Designing an antibody against an AsnC/Lrp ligand binding domain

How can an antibody grip a surface where charged side chains are mixed in among greasy ones? Covering a nonpolar group is usually favorable, but covering a charge without offering it a partner is costly. The site considered here, on the transcription regulator AsnC/Lrp ligand binding domain-containing protein from unclassified Candidatus Bathyarchaeota, poses this problem across its helices, loops and a short stretch of strand. Every structure and binding outcome below is computed, and none is measured.

Target sequence: MVSIAYILINMDIGKGSVLTEALKEIPEIKELYNVYGIYDYVVRVEAETIDQLKYIIAKKIRPLNHIKSTLTMIAIE

Starting antibody Fv, heavy (VH) and light (VL) chains: VH: QVQLQQPGAELVKPGASVKLSCKASGYTFTNNFINWVKQRPGQGLEWIGNIVLAEGLTHYNEKFKNKATLTVDTSSSTAYMQLSSLTSDDSAVYYCANFWLREAYWGQGTLVTVSA VL: DIVMTQAAPSVPVTPGESVSISCRSSKSLVGSFGTSFVYWFLQRPGQSPQLLIYRASKRYSGVPDRFSGSGSGTAFTLRISRVEAEDVGVYYCLQDYSLSHTFGAGTKLELK

A model of the two together, with the target as the first chain:
């Protein structure tokens, strides 16, 4: 059983490759897309529970440099 | 630079509890996390768990879930691990460490001796 | 959960030789982008562990280039070329692929 979050990320101008490399260092990120639109990136995070998703976001994603804002969508079957 | 400061030793009696400290400096405390690692004399390293310092979120090794409790005091930039119901099997050096991505910082370890 | 196996508890070596230390995992440690989530640490006698290699193959800042890591999937190797006396200690692999991290049991490097 897998819990899923999609995180939409806006980032500082000109820092795309630095942020992309950092995101690829996170084992729970299963998909990463550079997107055209209001946000710059969409990442898919997978974990066993919703509490683990919150933990991963707080420990591994929120501390990354160059993130301007995020929107987190937790999938509820 | 990041420093993790731990007291050198603790002598405790069986059945008691002990609360080990790990003071972080040189980093913004709110952007940091602490792993706790056990090493019995002459033995290898065991990961106990970690805590996100800004939010107090924890993840534990199942083996230590009923032995260790991780907490944080953001006002003093200090992480704590409480070990309960101590036995001789709990006699070990306990490290706090921050190792994630391309960084690693280790405290000097606290030697816990459980002795009647 | 994930078991990390270092089959050799010790490896004797003559100074100047090259050696390899192996670590195997009970499941693949490769992420969706090809990264292998393995660390190598060295613990010298009487000291705290120190990082040598992260992400299976990347050398930590200040670590001599005679240390290198390789491997993917479930098999990982730390190679030490031209071993020196200061390389004595216990080498541990660690996986952080899962939230519950696990160390290998360690491999002691001993000079003959």

Residues are numbered sequentially along each chain, not by an antibody convention. At the start, the heavy chain mainly covers the target's Tyr55 to Arg62 and the light chain its Lys24 to Leu32. Each candidate is built from, and compared with, the best design so far, initially the starting antibody.

Q: What happens with heavy W100P + light F37W + light Y97Q?

A: Predicted affinity is far lower. Before the swaps, heavy Trp100 in CDR-H3 lies against target Lys60, light Phe37 covers target Glu25, Ile26 and Pro27, and light Tyr97 also meets that proline. The candidate cannot be placed reliably, so its new contacts are unknown. Removing two aromatic side chains and enlarging another could each spoil the fit.

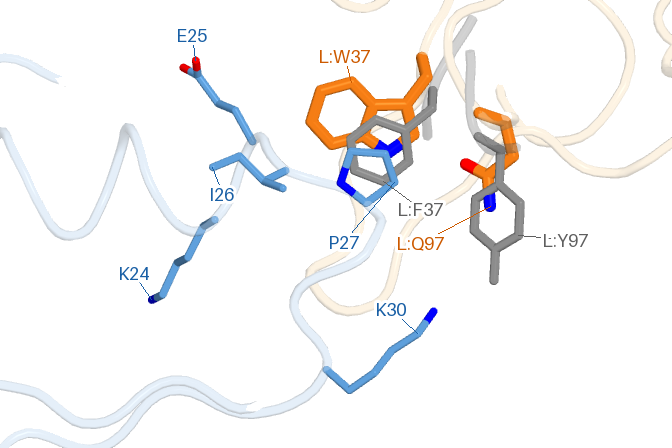
Light F37W + light Y97Q near target Glu25, Ile26 and Pro27, with old side chains gray, new ones orange and target residues blue. The close-ups each come from a single predicted structure, whose polar contacts are dashed; the description keeps to bonds found in a majority of the models.

Q: How does heavy N50L + heavy E55V + light S32I fare?

A: It is expected to be a much weaker binder, and its position on the target is uncertain. The original residues all make polar links: heavy Asn50 hydrogen-bonds to target Tyr55, heavy Glu55 forms a salt bridge with target Arg62, and light Ser32 hydrogen-bonds to the backbone of target Lys30. Hydrocarbon side chains cannot supply such bonds, which may explain the loss.

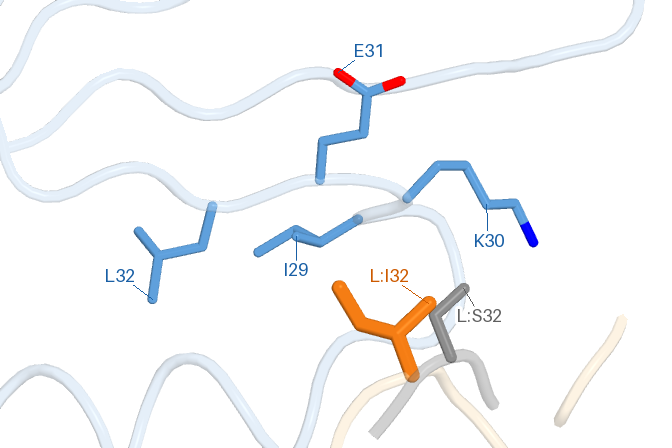
Light S32I beside target Ile29, Lys30, Glu31 and Leu32.

Q: What does light F33L do on its own?

A: Predicted affinity falls sharply. Light Phe33, in CDR-L1, nestles among the target's Lys24, Ile29, Glu31 and Leu32, and with leucine no trustworthy complex emerges. Since leucine is also greasy, the size and flat shape of the ring probably matter here.

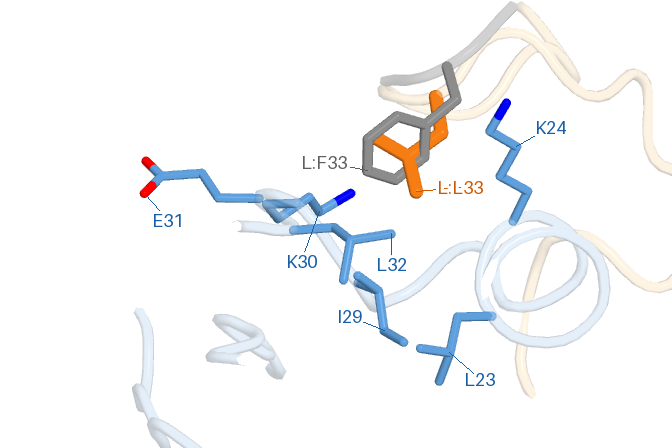
Light F33L among target Lys24, Ile29, Glu31 and Leu32.

Q: What follows from heavy N50Y + light R55S?

A: A far weaker binder is expected, with no dependable binding geometry. Serine cannot reproduce the salt bridge from light Arg55 in CDR-L2 to target Glu25. Tyrosine may be too bulky where heavy Asn50 bonds to target Tyr55. Either swap could be responsible.

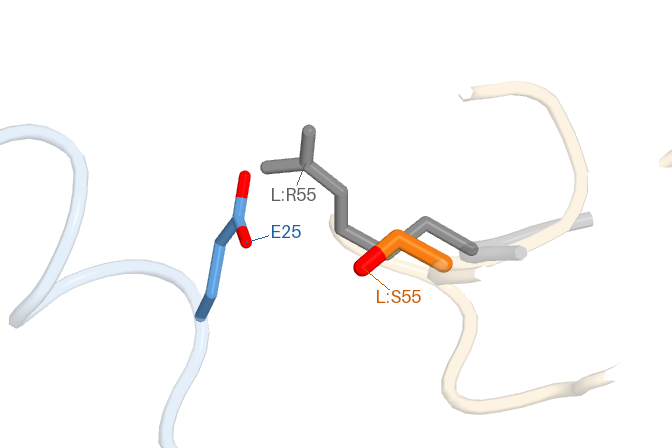
Light R55S next to target Glu25.

Q: How does heavy L57I + light S32R + light D96M compare?

A: Its predicted affinity is much lower, and the fit is unresolved. Heavy Leu57 normally rests on target Tyr55, while light Asp96 only grazes target Pro27 and Lys60. Replacing light Ser32 with arginine puts a long, positive side chain where a small one meets target Lys30. Repulsion is plausible, but the other swaps cannot be excluded.

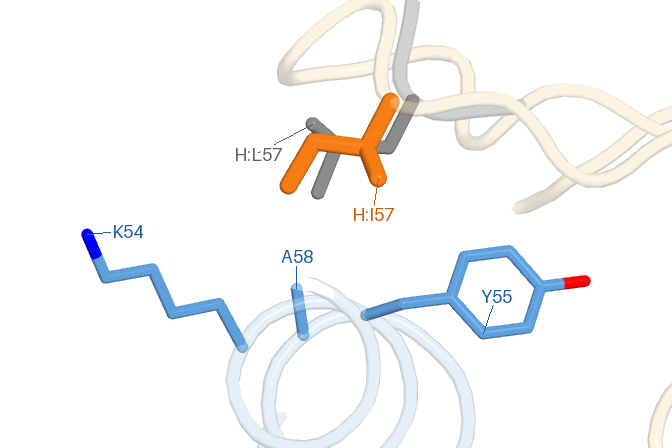
Heavy L57I near target Lys54, Tyr55 and Ala58.

Q: What is the effect of heavy F99W + heavy L101Q, both in CDR-H3?

A: The candidate is expected to be a stronger binder and becomes the best design so far. Heavy position 99 makes no consistent target contact with either ring. Heavy Leu101 presses on target Glu25, whereas glutamine just brushes Glu25 and Ala22, and light Lys58 loses its salt bridge to Glu25. A polar amide may suit an acidic neighbor better, but the contacts do not clearly explain the gain.

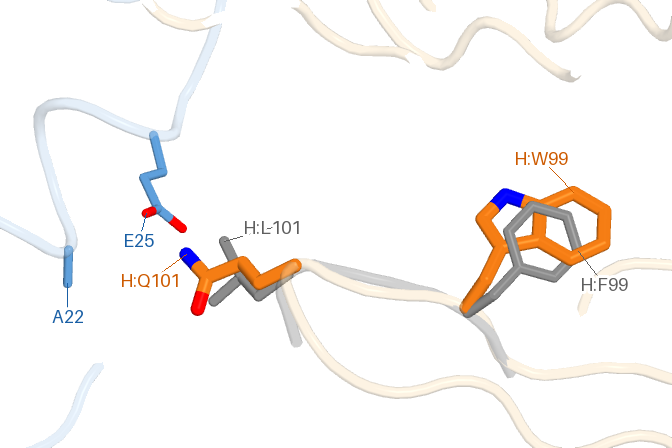
Heavy F99W + heavy L101Q with target Ala22 and Glu25.

Q: Where does light F33R + light R55M lead?

A: To much lower predicted affinity and no credible placement. The ring of light Phe33 gives way to a flexible, charged chain near target Ile29 and Leu32, and methionine cannot keep light Arg55's salt bridge to target Glu25. Both swaps look chemically mismatched, though their effects cannot be separated.

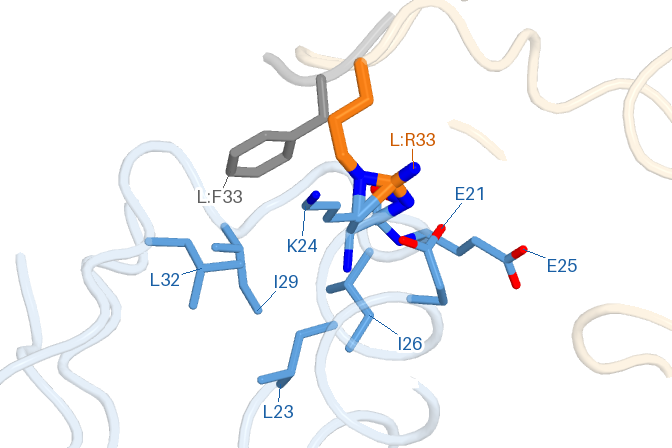
Light F33R near target Lys24, Ile26, Ile29 and Leu32.

Q: What about heavy V52L + heavy E55M + light F37N?

A: This is expected to be a far weaker binder, and its contacts cannot be assigned. Heavy Val52 in CDR-H2, which sits against target Tyr55 and Lys59, grows larger. Heavy Glu55 loses the charge that pairs with target Arg62, and light Phe37 loses the ring covering target Glu25 to Pro27. Any of these could contribute.

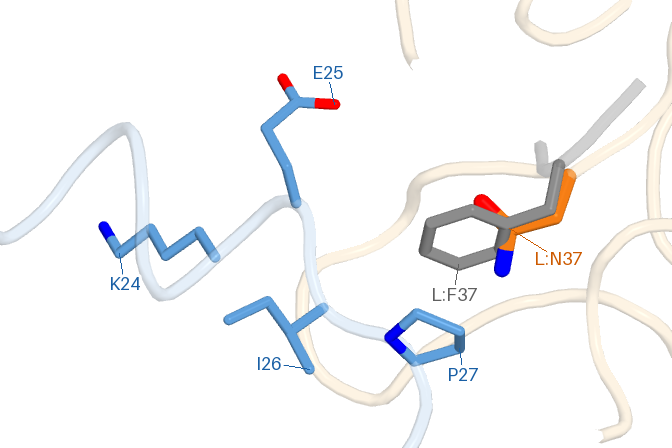
Light F37N beside target Glu25, Ile26 and Pro27.

Q: How does the single swap heavy N31K fare?

A: Predicted affinity is higher, and the swap is carried forward. In CDR-H1, heavy Asn31 lies against target Pro63, which lysine only skims. Meanwhile heavy Asn50 gains close contact with target Tyr55 and Lys59. Lysine forms no evident salt bridge, so the benefit may come indirectly from a shift in how the heavy chain sits.

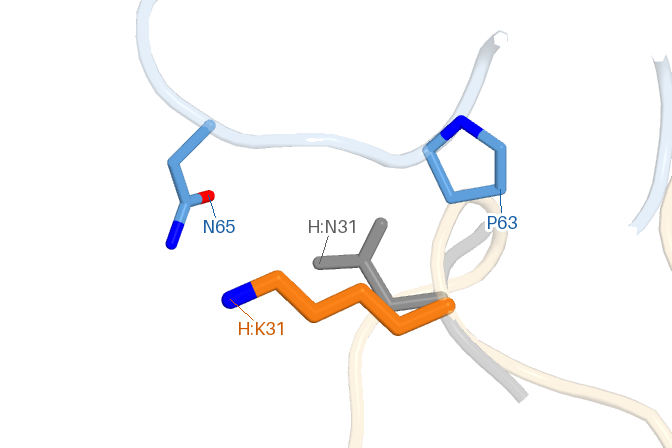
Heavy N31K near target Pro63 and Asn65.

Q: What does light T35V do?

A: Predicted affinity is essentially unchanged, and the swap is not kept. Threonine and the similarly shaped valine both sit at the fringe of target Lys24 and Glu25. The hydroxyl at this CDR-L1 position appears to contribute little.

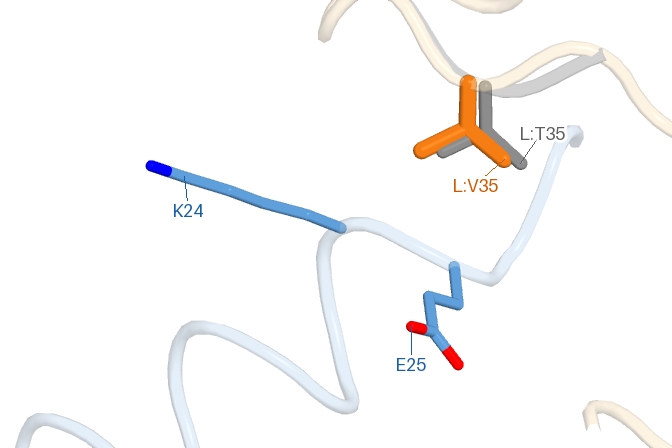
Light T35V beside target Lys24 and Glu25.

Q: What comes of light S32P + light Y97G + light L99V?

A: It is expected to be a weaker binder. Proline still meets target Lys30, as serine does. In CDR-L3, glycine gives up most of tyrosine's contact with target Pro27, and valine keeps leucine's contacts with target Tyr55 and Ile56 but misses Gln52. Heavy Glu55 also leaves target Ala58. A new hydrogen bond from light Thr35 to the target's Lys24 backbone apparently does not offset the thinner packing.

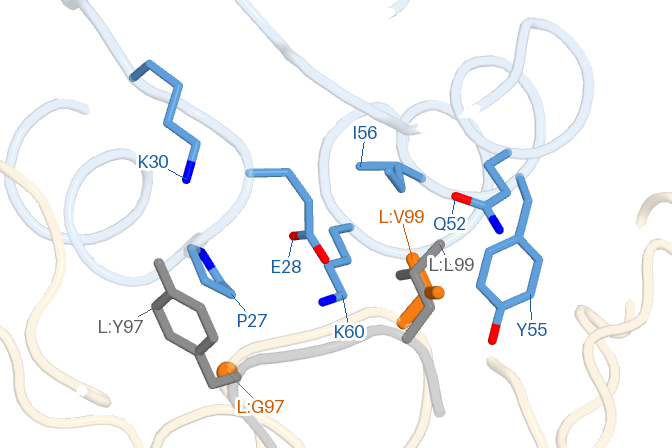
Light Y97G + light L99V with target Pro27, Gln52, Tyr55 and Ile56.

Q: How does heavy F33E + heavy T58L + light F37V turn out?

A: Predicted affinity drops steeply. Glutamate keeps heavy Phe33's contact with target Lys59 and adds a salt bridge, while heavy position 58 stays marginal to target Tyr55. Valine retains light Phe37's contact with target Pro27 but not Glu25. Heavy Asn50 also loses contact with target Lys59, and heavy Gln101 loses a hydrogen bond to the target's Ala22 backbone. A new ion pair need not repay lost packing.

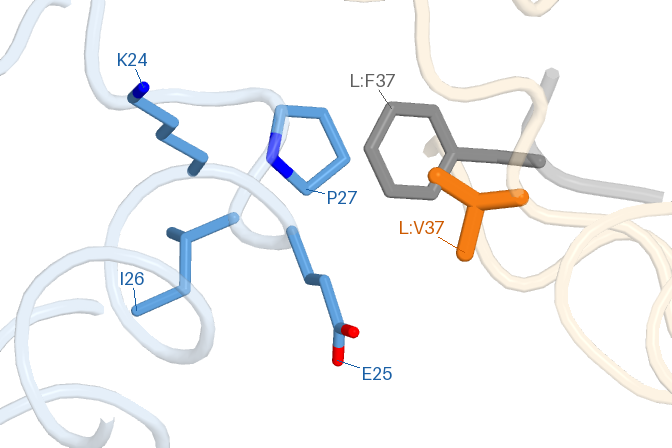
Light F37V near target Glu25, Ile26 and Pro27.

Q: What happens with light F37L alone?

A: A weaker binder is expected. Leucine reaches target Pro27 but, unlike phenylalanine, not Glu25, and heavy Glu55 slips off target Ala58. New hydrogen bonds form from light Ser32 to the target's Ile29 backbone and from light His101 to target Lys59, yet they do not compensate. The ring's breadth seems useful for spanning this helix-to-loop junction.

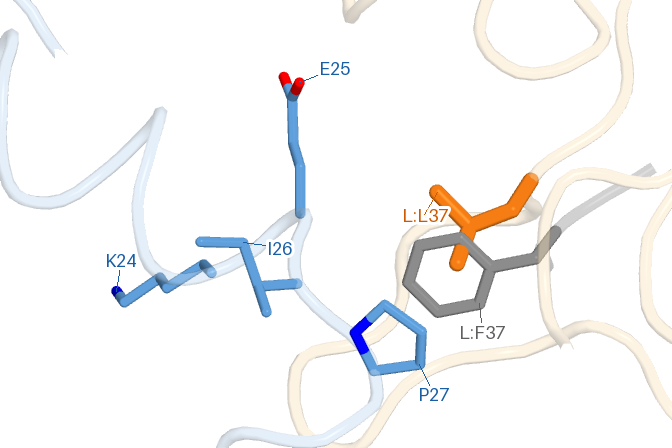
Light F37L against target Glu25, Ile26 and Pro27.

Q: What is the result of heavy W100F + light T35V + light H101D?

A: Predicted affinity rises, making this the best design so far. Heavy Phe100 keeps tryptophan's contact with target Lys60 and exchanges Ile26 for Leu64. Light Val35 now settles against target Glu25, while light Asp101 loses histidine's faint contact with target Lys59. Further contacts join heavy Lys31 to target Pro63, light Phe33 to target Lys30 and light Phe37 to target Ile26, though heavy Glu55 leaves target Ala58. A snugger overall fit may be the reason. Light T35V alone was neutral, so the gain probably needs at least one of the other swaps.

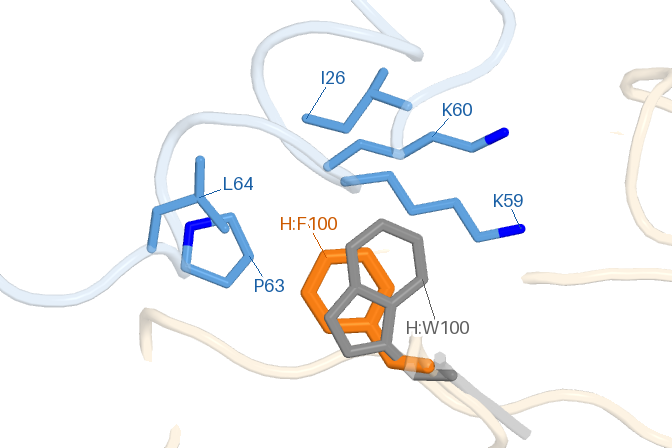
Heavy W100F among target Ile26, Lys60 and Leu64.

Q: How does heavy K31Y + heavy L57I compare?

A: Its predicted affinity is lower. Tyrosine fails to maintain lysine's contact with target Pro63. Isoleucine still meets target Tyr55, as leucine does, and light Arg55 gains a hydrogen bond to the target's Glu25 backbone. The lost proline contact is one suspect, but altered branching at heavy position 57 may also matter.

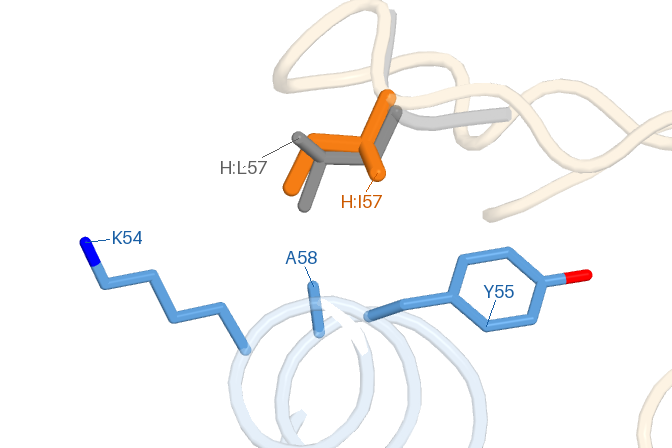
Heavy L57I beside target Lys54, Tyr55 and Ala58.

Q: What does heavy L57D do?

A: It is expected to be a weaker binder. Leucine rests on target Tyr55, whereas aspartate only brushes that ring, Lys54 and Ala58, forming no salt bridge with the lysine. Heavy Asn50 also stops packing against target Tyr55. A short, charged side chain seems a poor cover for this aromatic surface.

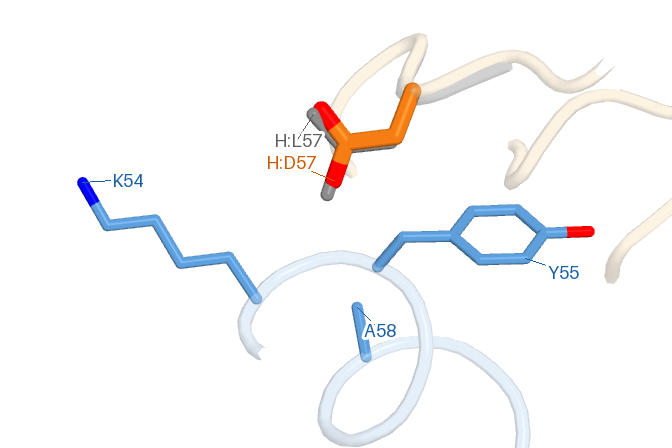
Heavy L57D near target Lys54, Tyr55 and Ala58.

Q: What follows from heavy K31N + heavy F33P + heavy F100W?

A: Predicted affinity is far lower. Asparagine keeps the contact with target Pro63 and proline the one with Lys59, but tryptophan meets Lys60 without reaching Leu64. Heavy Asn50 no longer packs on target Tyr55 or Lys59, and heavy Val52 leaves target Ala58. Two swaps restore starting residues, and proline may distort CDR-H1, so the cause could be shared.

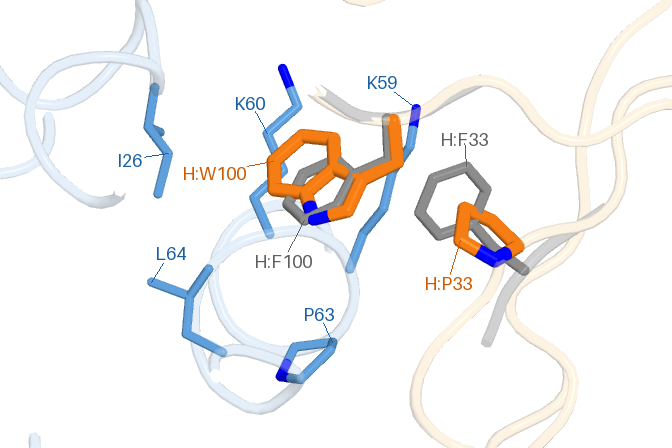
Heavy F33P + heavy F100W with target Lys59, Lys60 and Leu64.

The best design overall carries heavy N31K + heavy F99W + heavy W100F + heavy L101Q + light T35V + light H101D. It is expected to be a much stronger binder than the start, and its interface is predicted with confidence.

Final sequence: VH: QVQLQQPGAELVKPGASVKLSCKASGYTFTKNFINWVKQRPGQGLEWIGNIVLAEGLTHYNEKFKNKATLTVDTSSSTAYMQLSSLTSDDSAVYYCANWFQREAYWGQGTLVTVSA VL: DIVMTQAAPSVPVTPGESVSISCRSSKSLVGSFGVSFVYWFLQRPGQSPQLLIYRASKRYSGVPDRFSGSGSGTAFTLRISRVEAEDVGVYYCLQDYSLSDTFGAGTKLELK

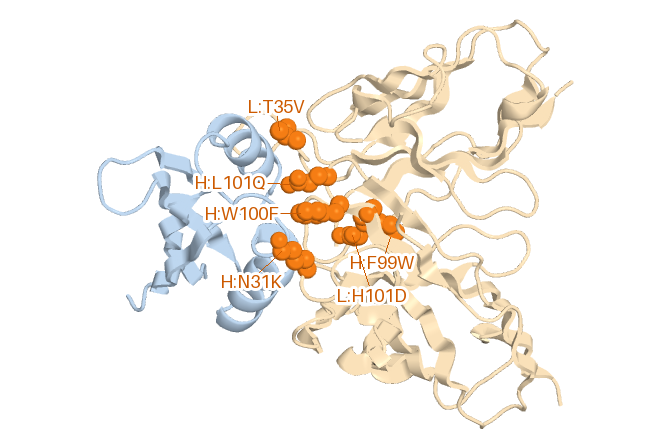
The final complex, with the target pale blue, the binder pale orange and side chains that differ from the start as orange spheres.

For this target, the predictions favor broad nonpolar contacts with polar partners placed among them. Single swaps give the clearest support: phenylalanine at light 33 for the target's Lys24 and Ile29 to Leu32, phenylalanine at light 37 for its Glu25 to Pro27, leucine over aspartate at heavy 57 for its Tyr55, and lysine over asparagine at heavy 31 near its Pro63.

With less certainty, because the swaps came in groups, they favor rings at heavy 33, heavy 100 and light 97, facing target Lys59, Lys60 and Pro27 respectively, and aliphatic side chains at heavy 52 and light 99 around target Tyr55. The preferred design also keeps salt bridges from heavy Glu55 to target Arg62 and from light Arg55 to target Glu25, with hydrogen bonds from heavy Asn50, heavy Gln101 and light Ser32. The predictions argue against trading the light chain's contact rings for smaller side chains, stripping out these polar partners, or giving up packing for a new hydrogen bond or ion pair.